# Substitutions in a nanobody modelled against a YdhG-like protein

The target is a YdhG-like domain-containing protein, and the sequence used here may represent just one domain of it.

Target sequence: MAQRYDTVDEYVASFPVEVQVKLQAMRATVRAAAPAAVELISYGMPTYKLHGRALVHFAGWTSYLSLYPTPAEDGTDGALERELRPYRATKATARFPLDRELPLPLVARIVEALLRQREDGLGS

The site spans several strands and their neighbouring loops, and it presents a mixture of aromatic, aliphatic and basic side chains. The binder is a nanobody of 113 residues.

Starting nanobody: DVQLVESGGGLVQPGGSLRLSCAASESISDFDISAWYRQGPGEQRELVAVIISDDDSRYADSVKGRFTISRDNAKNMVYLLMSNLRPEDTAVYYCNRGDDTPWGQGTQVTVSS

In silico complex, binder last:
């Protein structure tokens, strides 16, 4: 029987304990990088909204954590893209394997890039 | 704003199949997330399926193994393939392409018992 998650705490608790540690690390990193964002569950996964619009999501899977969206390659500096590329699954998706340490500094830089891109799009 | 148009609903017998389609008026720019929701009579809208990437999809437990969400980025389309339909799948089905996207009119699926 499926459970609905009303909070990120409930979401994280539904995973094996070793995955919970990595989910909490991802969560803390995202919150620190985007402190003005509101944390909630959307699409069945942790979501961070800024000014009423989703900024970033992350989710747990069997063998990796995923983060959505990643910044577009042509919208990032070359150093960020070189670090991000090994983790890109699609144009907008990064996957971080659970069998190794999460690259938390990279996660922070991704969120910071998303914040900058959000500001570039505000005048549209 | 993006406008969404759902289609493909209809009347079907239990055990039957339908494919729902979701057209968007323009390419979805910032997110790689699309979803299907449904709303039965007197019920709240509930998440049925979400696709985040070609390999990353999730389903409500009530539809796992019977429904498949997919998309065609070249045509800017999202689909829901429904098989082995049951009377409790009767609902108006809505697609969603992000929190800011207005809901469309939906498409009615009716599974007669």
């Amino acid at each position: 029987m499926a459970q609905r998650y009303d909070t990120v705490d409930e979401y994280v608790a539904s995973f094996p304990v070793e995955v919970q540690v990595k989910l909490q690390a991802m969560r803390a990193t995202v919150r620190a990088a985007a402190p003005a964002a509101v944390e909630l569950i959307s699409y069945g996964m942790p979501t961070y909204k800024l000014h009423g619009r989703a900024l970033v999501h992350f989710a747990g899977w069997t063998s990796y954590l995923s983060l959505y969206p990643t910044p577009a390659e042509d919208g990032t500096d070359g150093a960020l893209e070189r670090e991000l590329r090994p983790y890109r699954a699609t144009k907008a998706t990064a996957r971080f394997p659970l069998d190794r340490e999460l690259p938390l500094p990279l996660v922070a830089r991704i969120v910071e890039a998303l914040l900058r891109q959000r500001e570039d799009g505000l005048g549209s | 704003d993006v406008q969404l148009v759902e289609s493909g609903g209809g009347l079907v017998q239990p055990g039957g199949s339908l494919r729902l389609s979701c057209a968007a008026s323009e390419s979805i720019s910032d997110f790689d997330i699309s979803a299907w929701y449904r709303q039965g009579p007197g019920e709240q809208r509930e998440l049925v399926a979400v696709i985040i990437s070609d390999d990353d999809s999730r389903y409500a437990d009530s539809v796992k193994g019977r429904f498949t969400i997919s998309r065609d980025n070249a045509k800017n389309m999202v689909y829901l393939l429904m098989s082995n339909l049951r009377p409790e799948d009767t609902a108006v089905y809505y697609c969603n392409r992000g929190d800011d996207t207005p809901w469309g009119q939906g498409t009615q699926v009716t599974v007669s018992s």

Residues are numbered sequentially along each chain, without an antibody numbering scheme. All structures and effects described here are computed, not measured. Each candidate is made from, and compared with, the best design so far, called the parent sequence.

## Candidate 1: A35E

Binder Ala35, in CDR1, rests against the target's Tyr43. With glutamate in its place, predicted binding is much weaker. Glu35 still touches the ring, but the nanobody settles into a different position, probably because a long, charged side chain fits poorly where a methyl group sat. Alanine stays.

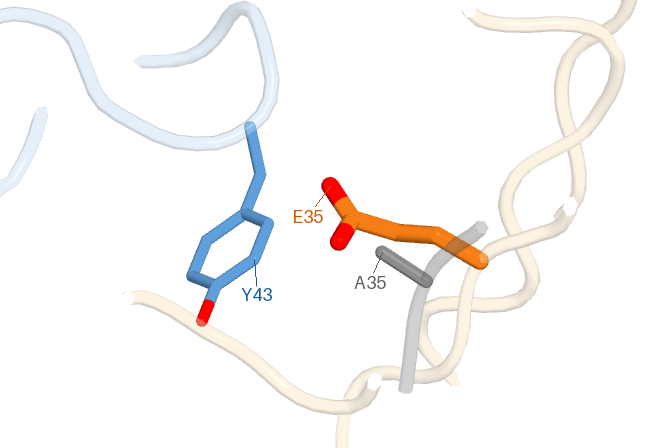
A35E beside target Tyr43, with the old side chain in gray, the new one in orange and the target in blue. Each close-up shows one of several predicted models, with close polar atoms joined by dashes; the text counts only contacts that most of the models share.

## Candidate 2: I33L

Ile33 of CDR1 contacts target Tyr43, Met45 and His57. Exchanging it for leucine is computed to be unfavorable. Leu33 keeps Tyr43 and His57 but loses Met45. Moving the branch point may spoil the fit in this particular setting, and the parent sequence is unchanged.

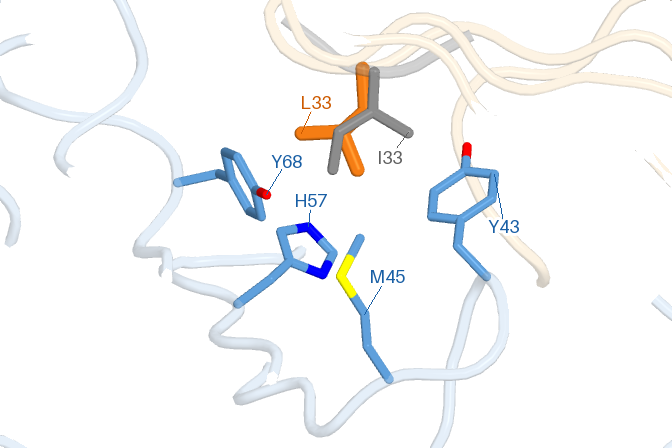
I33L with target Tyr43, Met45, His57 and Tyr68.

## Candidate 3: I52L

In CDR2, Ile52 lies against the target's Met45 and Tyr68. The leucine variant is less likely to bind, by the model, and is dropped. Leu52 touches the same residues, so the contacts do not explain the loss.

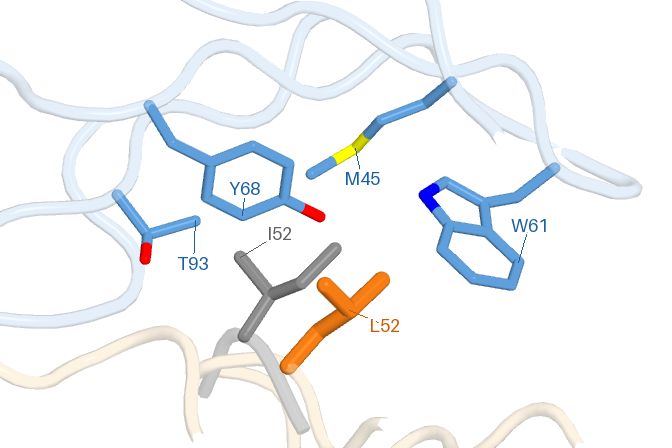
I52L with target Met45, Trp61, Tyr68 and Thr93.

## Candidate 4: D56E and D99M

Asp56 of CDR2 leans on target Trp61, hydrogen-bonds to Tyr64 and Tyr68, and forms a salt bridge with Arg95. Asp99 of CDR3 makes a backbone hydrogen bond to target Tyr43. Together, the substitutions leave predicted binding essentially unchanged.

Glu56 preserves the hydrogen bonds and salt bridge and adds packing, while Met99 only grazes Tyr43. The longer carboxylate appears to do the same job, although a gain at one position could mask a loss at the other. Neither is adopted.

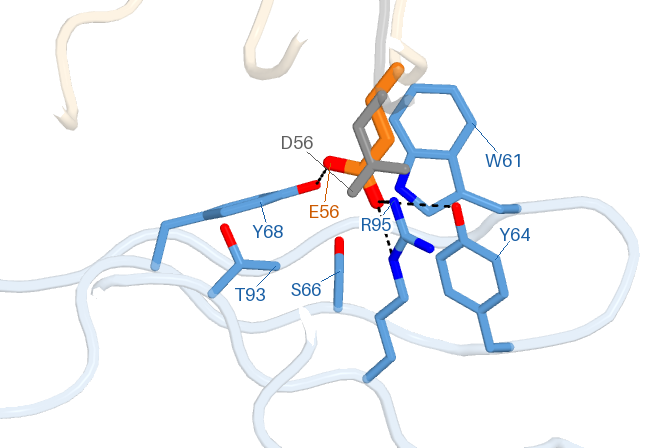
D56E among target Trp61, Tyr64, Tyr68 and Arg95.

## Candidate 5: D32L

Asp32, in CDR1, has no consistent contact with the target. Leucine here is predicted to stabilize the complex. Leu32 reaches target Tyr68 and Pro69, whose rings offer nonpolar surface that plausibly suits a hydrocarbon side chain better than a carboxylate. D32L enters the parent sequence.

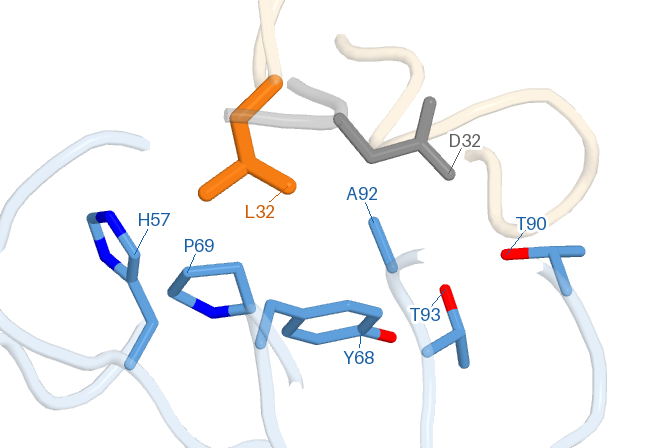
D32L near target Tyr68 and Pro69.

## Candidate 6: D56Y and D99Q

Binder Asp56 engages target Trp61, Tyr64, Tyr68 and Arg95. In the current parent, binder Asp99 hydrogen-bonds to target Tyr43 and forms a salt bridge with Lys49. The double substitution is predicted to impair binding severely.

Tyr56 retains only Trp61, and Gln99 merely brushes target Tyr43, Ala54 and Ser124. Salt bridges and hydrogen bonds disappear at each position, so the cost cannot be assigned to either alone. The aspartates stay.

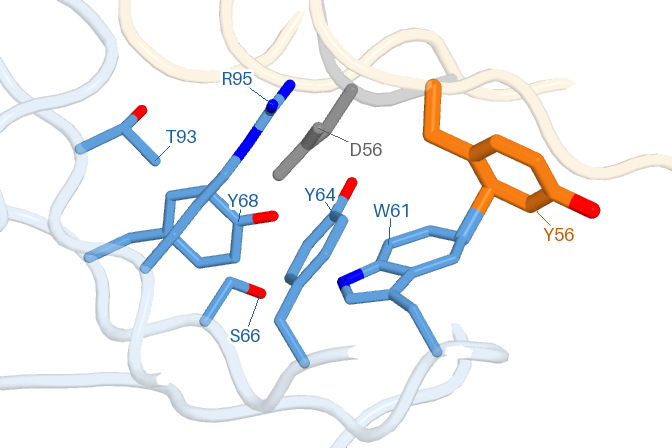
D56Y with target Trp61, Tyr64, Tyr68 and Arg95.

## Candidate 7: D56F

Phenylalanine alone replaces binder Asp56, the partner of target Trp61, Tyr64, Tyr68 and Arg95. Predicted binding is far weaker, and the candidate is set aside.

Phe56 touches only Trp61, and the nanobody moves. Binder Ser53 and Asp55 find hydrogen bonds to target Thr93 and Tyr68, respectively, but binder Ile33 leaves His57 and Ala35 leaves Tyr43. Although aromatic residues surround position 56, what they seem to want is an acceptor for the tyrosine hydroxyls, which a phenyl ring cannot supply.

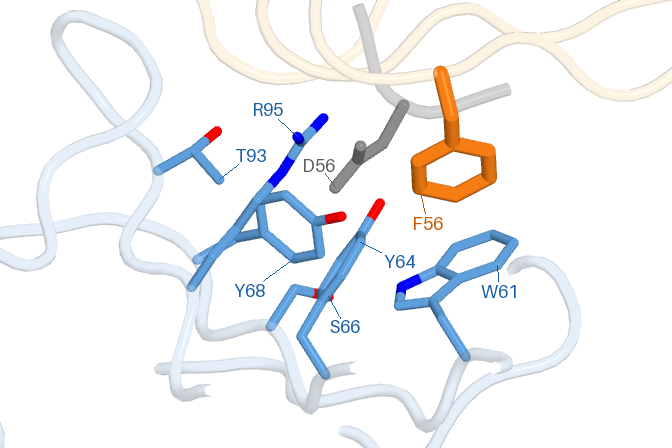
D56F with target Trp61, Tyr64, Tyr68 and Arg95.

## Candidate 8: D56T

Threonine, small and polar, takes the place of binder Asp56 and its bonds to target Tyr64, Tyr68 and Arg95. The change is computed to be unfavorable.

Thr56 touches Trp61 and hydrogen-bonds to Arg95, but misses the tyrosines. Binder Asp54 picks up target Thr93 and a salt bridge to Arg95, while binder Asp55 loses its own bridge. A neutral hydroxyl apparently replaces only part of the carboxylate's function, and Asp56 is retained.

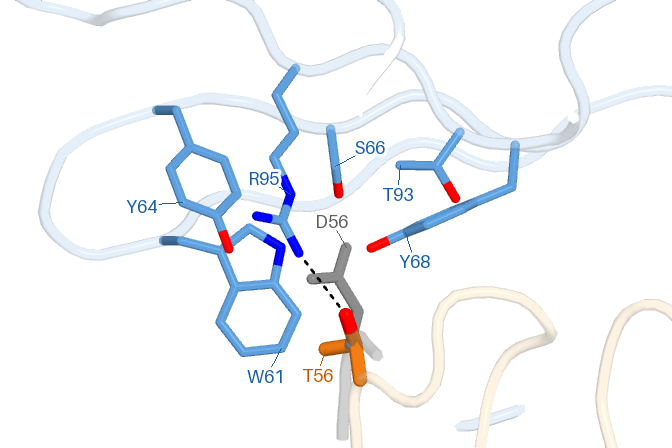
D56T with target Trp61, Tyr64, Tyr68 and Arg95.

## Candidate 9: I52M and D55T

Binder Ile52 contacts target Met45 and Tyr68, while binder Asp55 touches Thr90 and pairs with Arg95. By the model, this candidate is about as likely to bind as its parent, which remains in place.

Met52 keeps the old partners and extends to target Trp61, Thr55 hydrogen-bonds to Arg95, and binder Arg58 now touches target Met1. The charge at position 55 may be dispensable, unless the methionine is compensating.

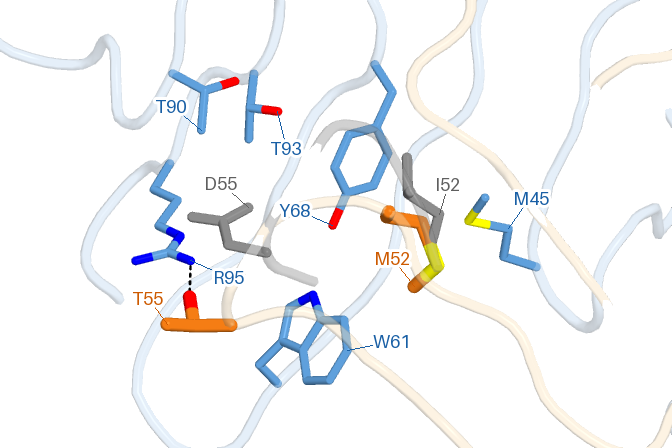
I52M and D55T with target Met45, Trp61, Tyr68, Thr90 and Arg95.

## Candidate 10: A35N

Binder Ala35, which sits against target Tyr43, becomes asparagine. This is predicted to destabilize the complex. Asn35 makes only glancing contact with the ring. Taken with the glutamate result, this suggests a position that prefers a small, nonpolar side chain, and alanine is kept.

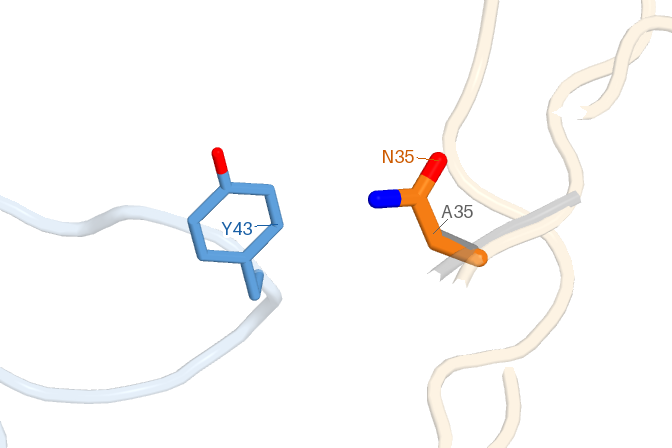
A35N beside target Tyr43.

## Candidate 11: G98V and D99P

In CDR3, Gly98 lightly touches target Tyr43, and Asp99 bonds to Tyr43 and Lys49. The resulting candidate is much less likely to bind, by the model.

Val98 gains packing and a backbone hydrogen bond with Tyr43, but Pro99 loses hold of the target. Binder Asp100 takes over Lys49, while in CDR2 Asp55 loses Arg95 and Asp56 loses its packing against Tyr68. Valine and proline both restrict the backbone, and proline lacks an amide hydrogen, so either could disturb the loop. Neither is carried forward.

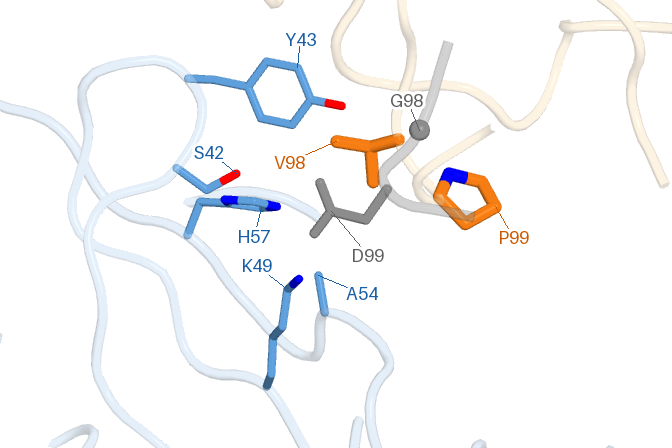
G98V and D99P with target Ser42, Tyr43 and Lys49.

## Candidate 12: D56F and S57R

Binder Asp56 bonds to target Tyr64, Tyr68 and Arg95, and its neighbour Ser57 just grazes Trp61. Predicted binding is far weaker with this pair, which is discarded. Phe56 again keeps only Trp61, and Arg57 finds no lasting partner. D56F was already very costly alone, so we learn little about arginine except that it offers no rescue.

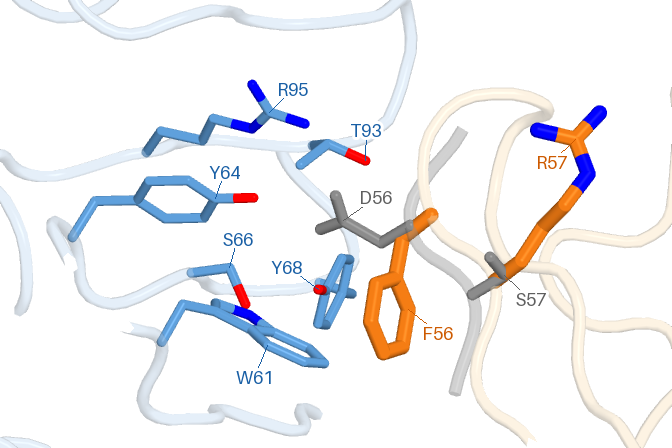
D56F and S57R with target Trp61, Tyr64, Tyr68 and Arg95.

## Candidate 13: R58Q and N96M

Arg58 of CDR2 lies against target Trp61 and hydrogen-bonds to the Gly44 backbone. Asn96 of CDR3 hydrogen-bonds to target Tyr43. The pair is computed to be roughly neutral, and the parent sequence stands.

Gln58 keeps Trp61, Met96 lies against Tyr43, and binder Lys64 comes close to the similarly charged target Arg4. The lost hydrogen bonds seem not to be essential as long as the rings remain in contact.

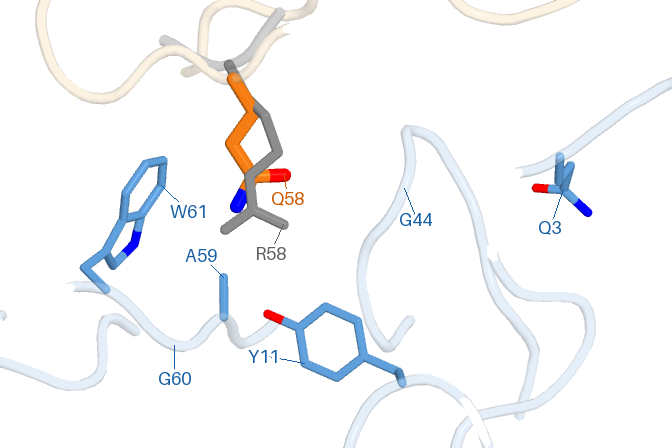
R58Q near target Tyr11, Gly44, Gly60 and Trp61.

## Candidate 14: S57I

Binder Ser57 makes only marginal contact with target Trp61. With isoleucine, predicted binding is stronger, and S57I joins the parent sequence.

Ile57 is no more engaged with Trp61, so direct contact does not explain the gain. Elsewhere, binder Asp56 gains packing with target Tyr64 and binder Asn96 with Tyr43, while binder Val50 loses Tyr43. The β-branched side chain may act indirectly, by steadying the backbone beside Asp56.

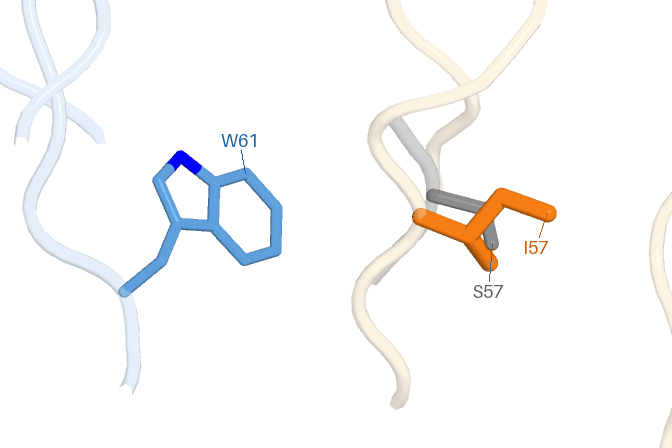
S57I beside target Trp61.

## Candidate 15: F31D and D55I

Phe31 of CDR1 has no persistent target contact in this parent, and Asp55 of CDR2 forms a salt bridge with target Arg95. The combination is predicted to improve binding, and both substitutions are carried forward.

Asp31 also stays clear of the target. Ile55 lies across target Ala89, Thr90, Thr93 and Arg95, and binder Ser53 gains a hydrogen bond to Thr93. Covering these methyl and methylene groups may be worth more than the salt bridge, particularly as Asp56 still pairs with Arg95. Neither substitution is tested alone, however, so they share the credit.

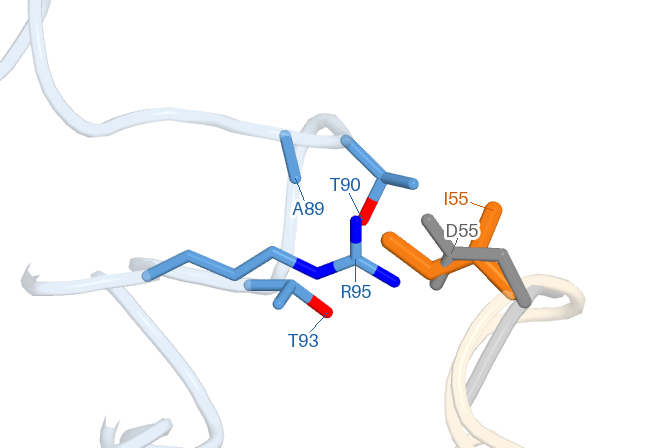
D55I with target Ala89, Thr90, Thr93 and Arg95.

## Candidate 16: L32D and D56N

Binder Leu32 contacts target Tyr68 and Pro69, and binder Asp56 engages Trp61, Tyr64, Tyr68 and Arg95. These substitutions are predicted to destabilize the complex greatly, and are not kept.

Asp32 hardly reaches Tyr68. Asn56 retains Trp61 and hydrogen-bonds to Tyr64 and Arg95, but loses Tyr68 and the salt bridge. Binder Asp31 and Ile33 move onto Tyr68, Asp31 also touches target Ala92, and binder Asp99 loses its backbone bond to Tyr43. Undoing the earlier leucine gain and removing the charge probably both contribute.

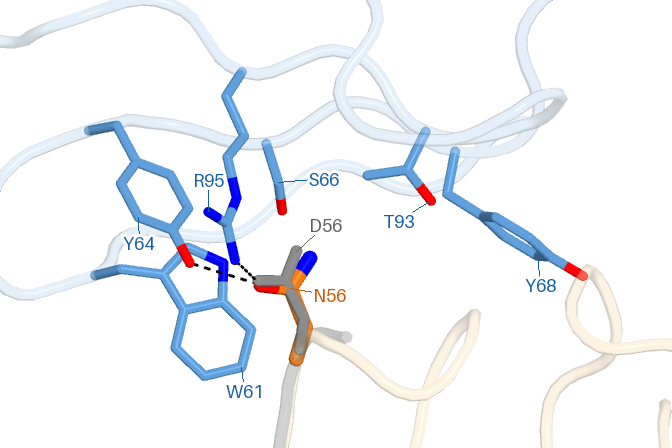
D56N with target Trp61, Tyr64, Tyr68 and Arg95.

## Candidate 17: I33L

This substitution returns in the updated parent, where binder Ile33 still touches target Tyr43, Met45 and His57. This time predicted binding hardly changes. Leu33 keeps only Tyr43, losing more than it did in candidate 2, so contacts do not account for the milder result. The effect seems to depend on the surrounding sequence. Isoleucine stays.

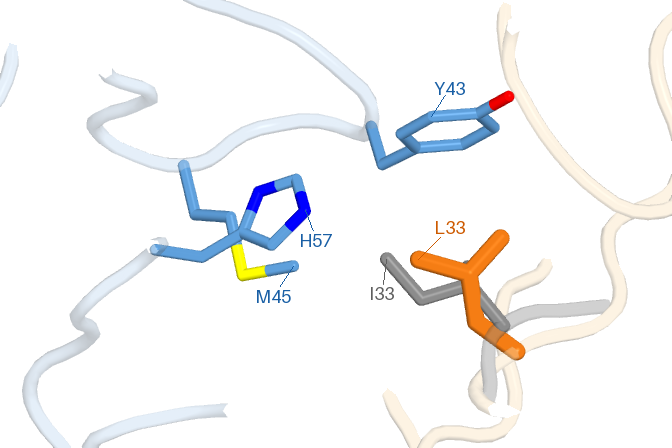
I33L with target Tyr43, Met45 and His57.

## Candidate 18: D56A and R58W

Binder Asp56 and Arg58 both touch target Trp61, and Asp56 also bonds to Tyr64, Tyr68 and Arg95. The pair of substitutions is computed to be strongly unfavorable and is dropped.

Ala56 has no stable contact, Trp58 stays against Trp61, and the nanobody is repositioned. Binder Ile57 gains Tyr68 and Asp100 pairs with Lys49, but binder Leu32, Gln44 and Ile52 lose target Tyr68, Arg4 and Met45, respectively. Removing the carboxylate is a likely cause, though the bulky tryptophan may contribute.

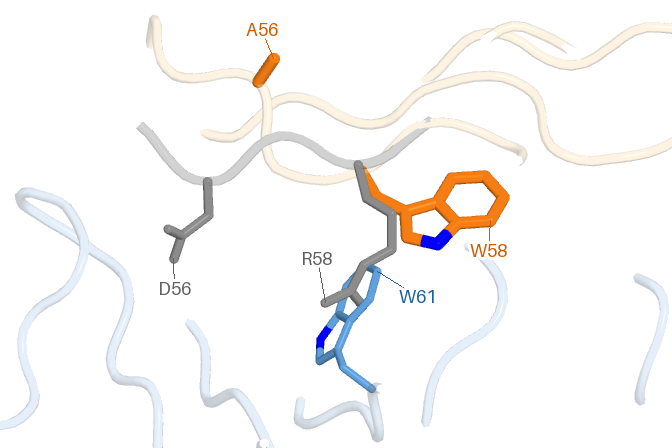
D56A and R58W near target Trp61, with the old binder superimposed on the new pose.

## What the target wants from a binder

The best design is candidate 15, which carries F31D, D32L, D55I and S57I. Its predicted binding is much stronger than that of the starting nanobody, and its interface is modelled with confidence.

Final nanobody: DVQLVESGGGLVQPGGSLRLSCAASESISDDLISAWYRQGPGEQRELVAVIISDIDIRYADSVKGRFTISRDNAKNMVYLLMSNLRPEDTAVYYCNRGDDTPWGQGTQVTVSS

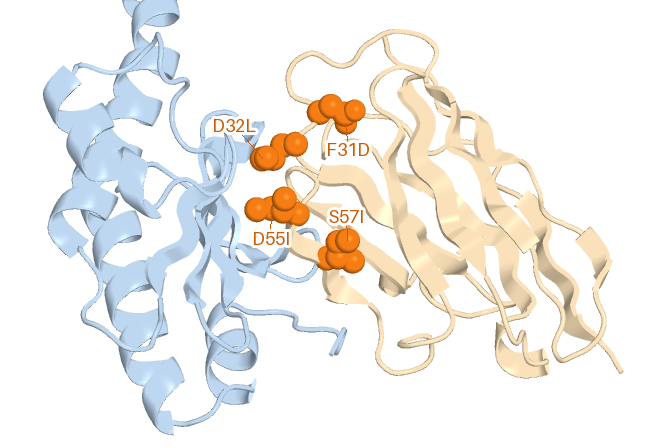
The final complex, with the target in pale blue, the binder in pale orange and side chains that differ from the start as orange spheres.

Above all, the predictions favor a carboxylate at binder position 56, where it can join target Tyr64, Tyr68 and Arg95 beside Trp61. Glutamate is tolerated in the one pair tested, whereas every candidate with an uncharged residue there fares worse.

Target Tyr43 is the other hub, enclosed by binder Ile33, Ala35, Tyr37, Leu47 and Asn96 and bonded to the backbone at Gly98 and Asp99. The model favors keeping position 35 small and nonpolar, and disfavors the valine and proline pair at 98 and 99.

Around these hubs, the predictions favor aliphatic side chains: leucine at 32 against target Tyr68 and Pro69, isoleucine at 52 against Met45 and Tyr68, and isoleucine at 57, probably for indirect reasons. Isoleucine at 55, over target Ala89, Thr90, Thr93 and Arg95, is favored in combination with Asp31. Shape matters too, since leucine is worse than isoleucine at 52 and no better at 33. Binder positions 58 and 96 appear more forgiving. The changes most clearly to avoid are a larger polar residue at 35 and any loss of the negative charge at 56.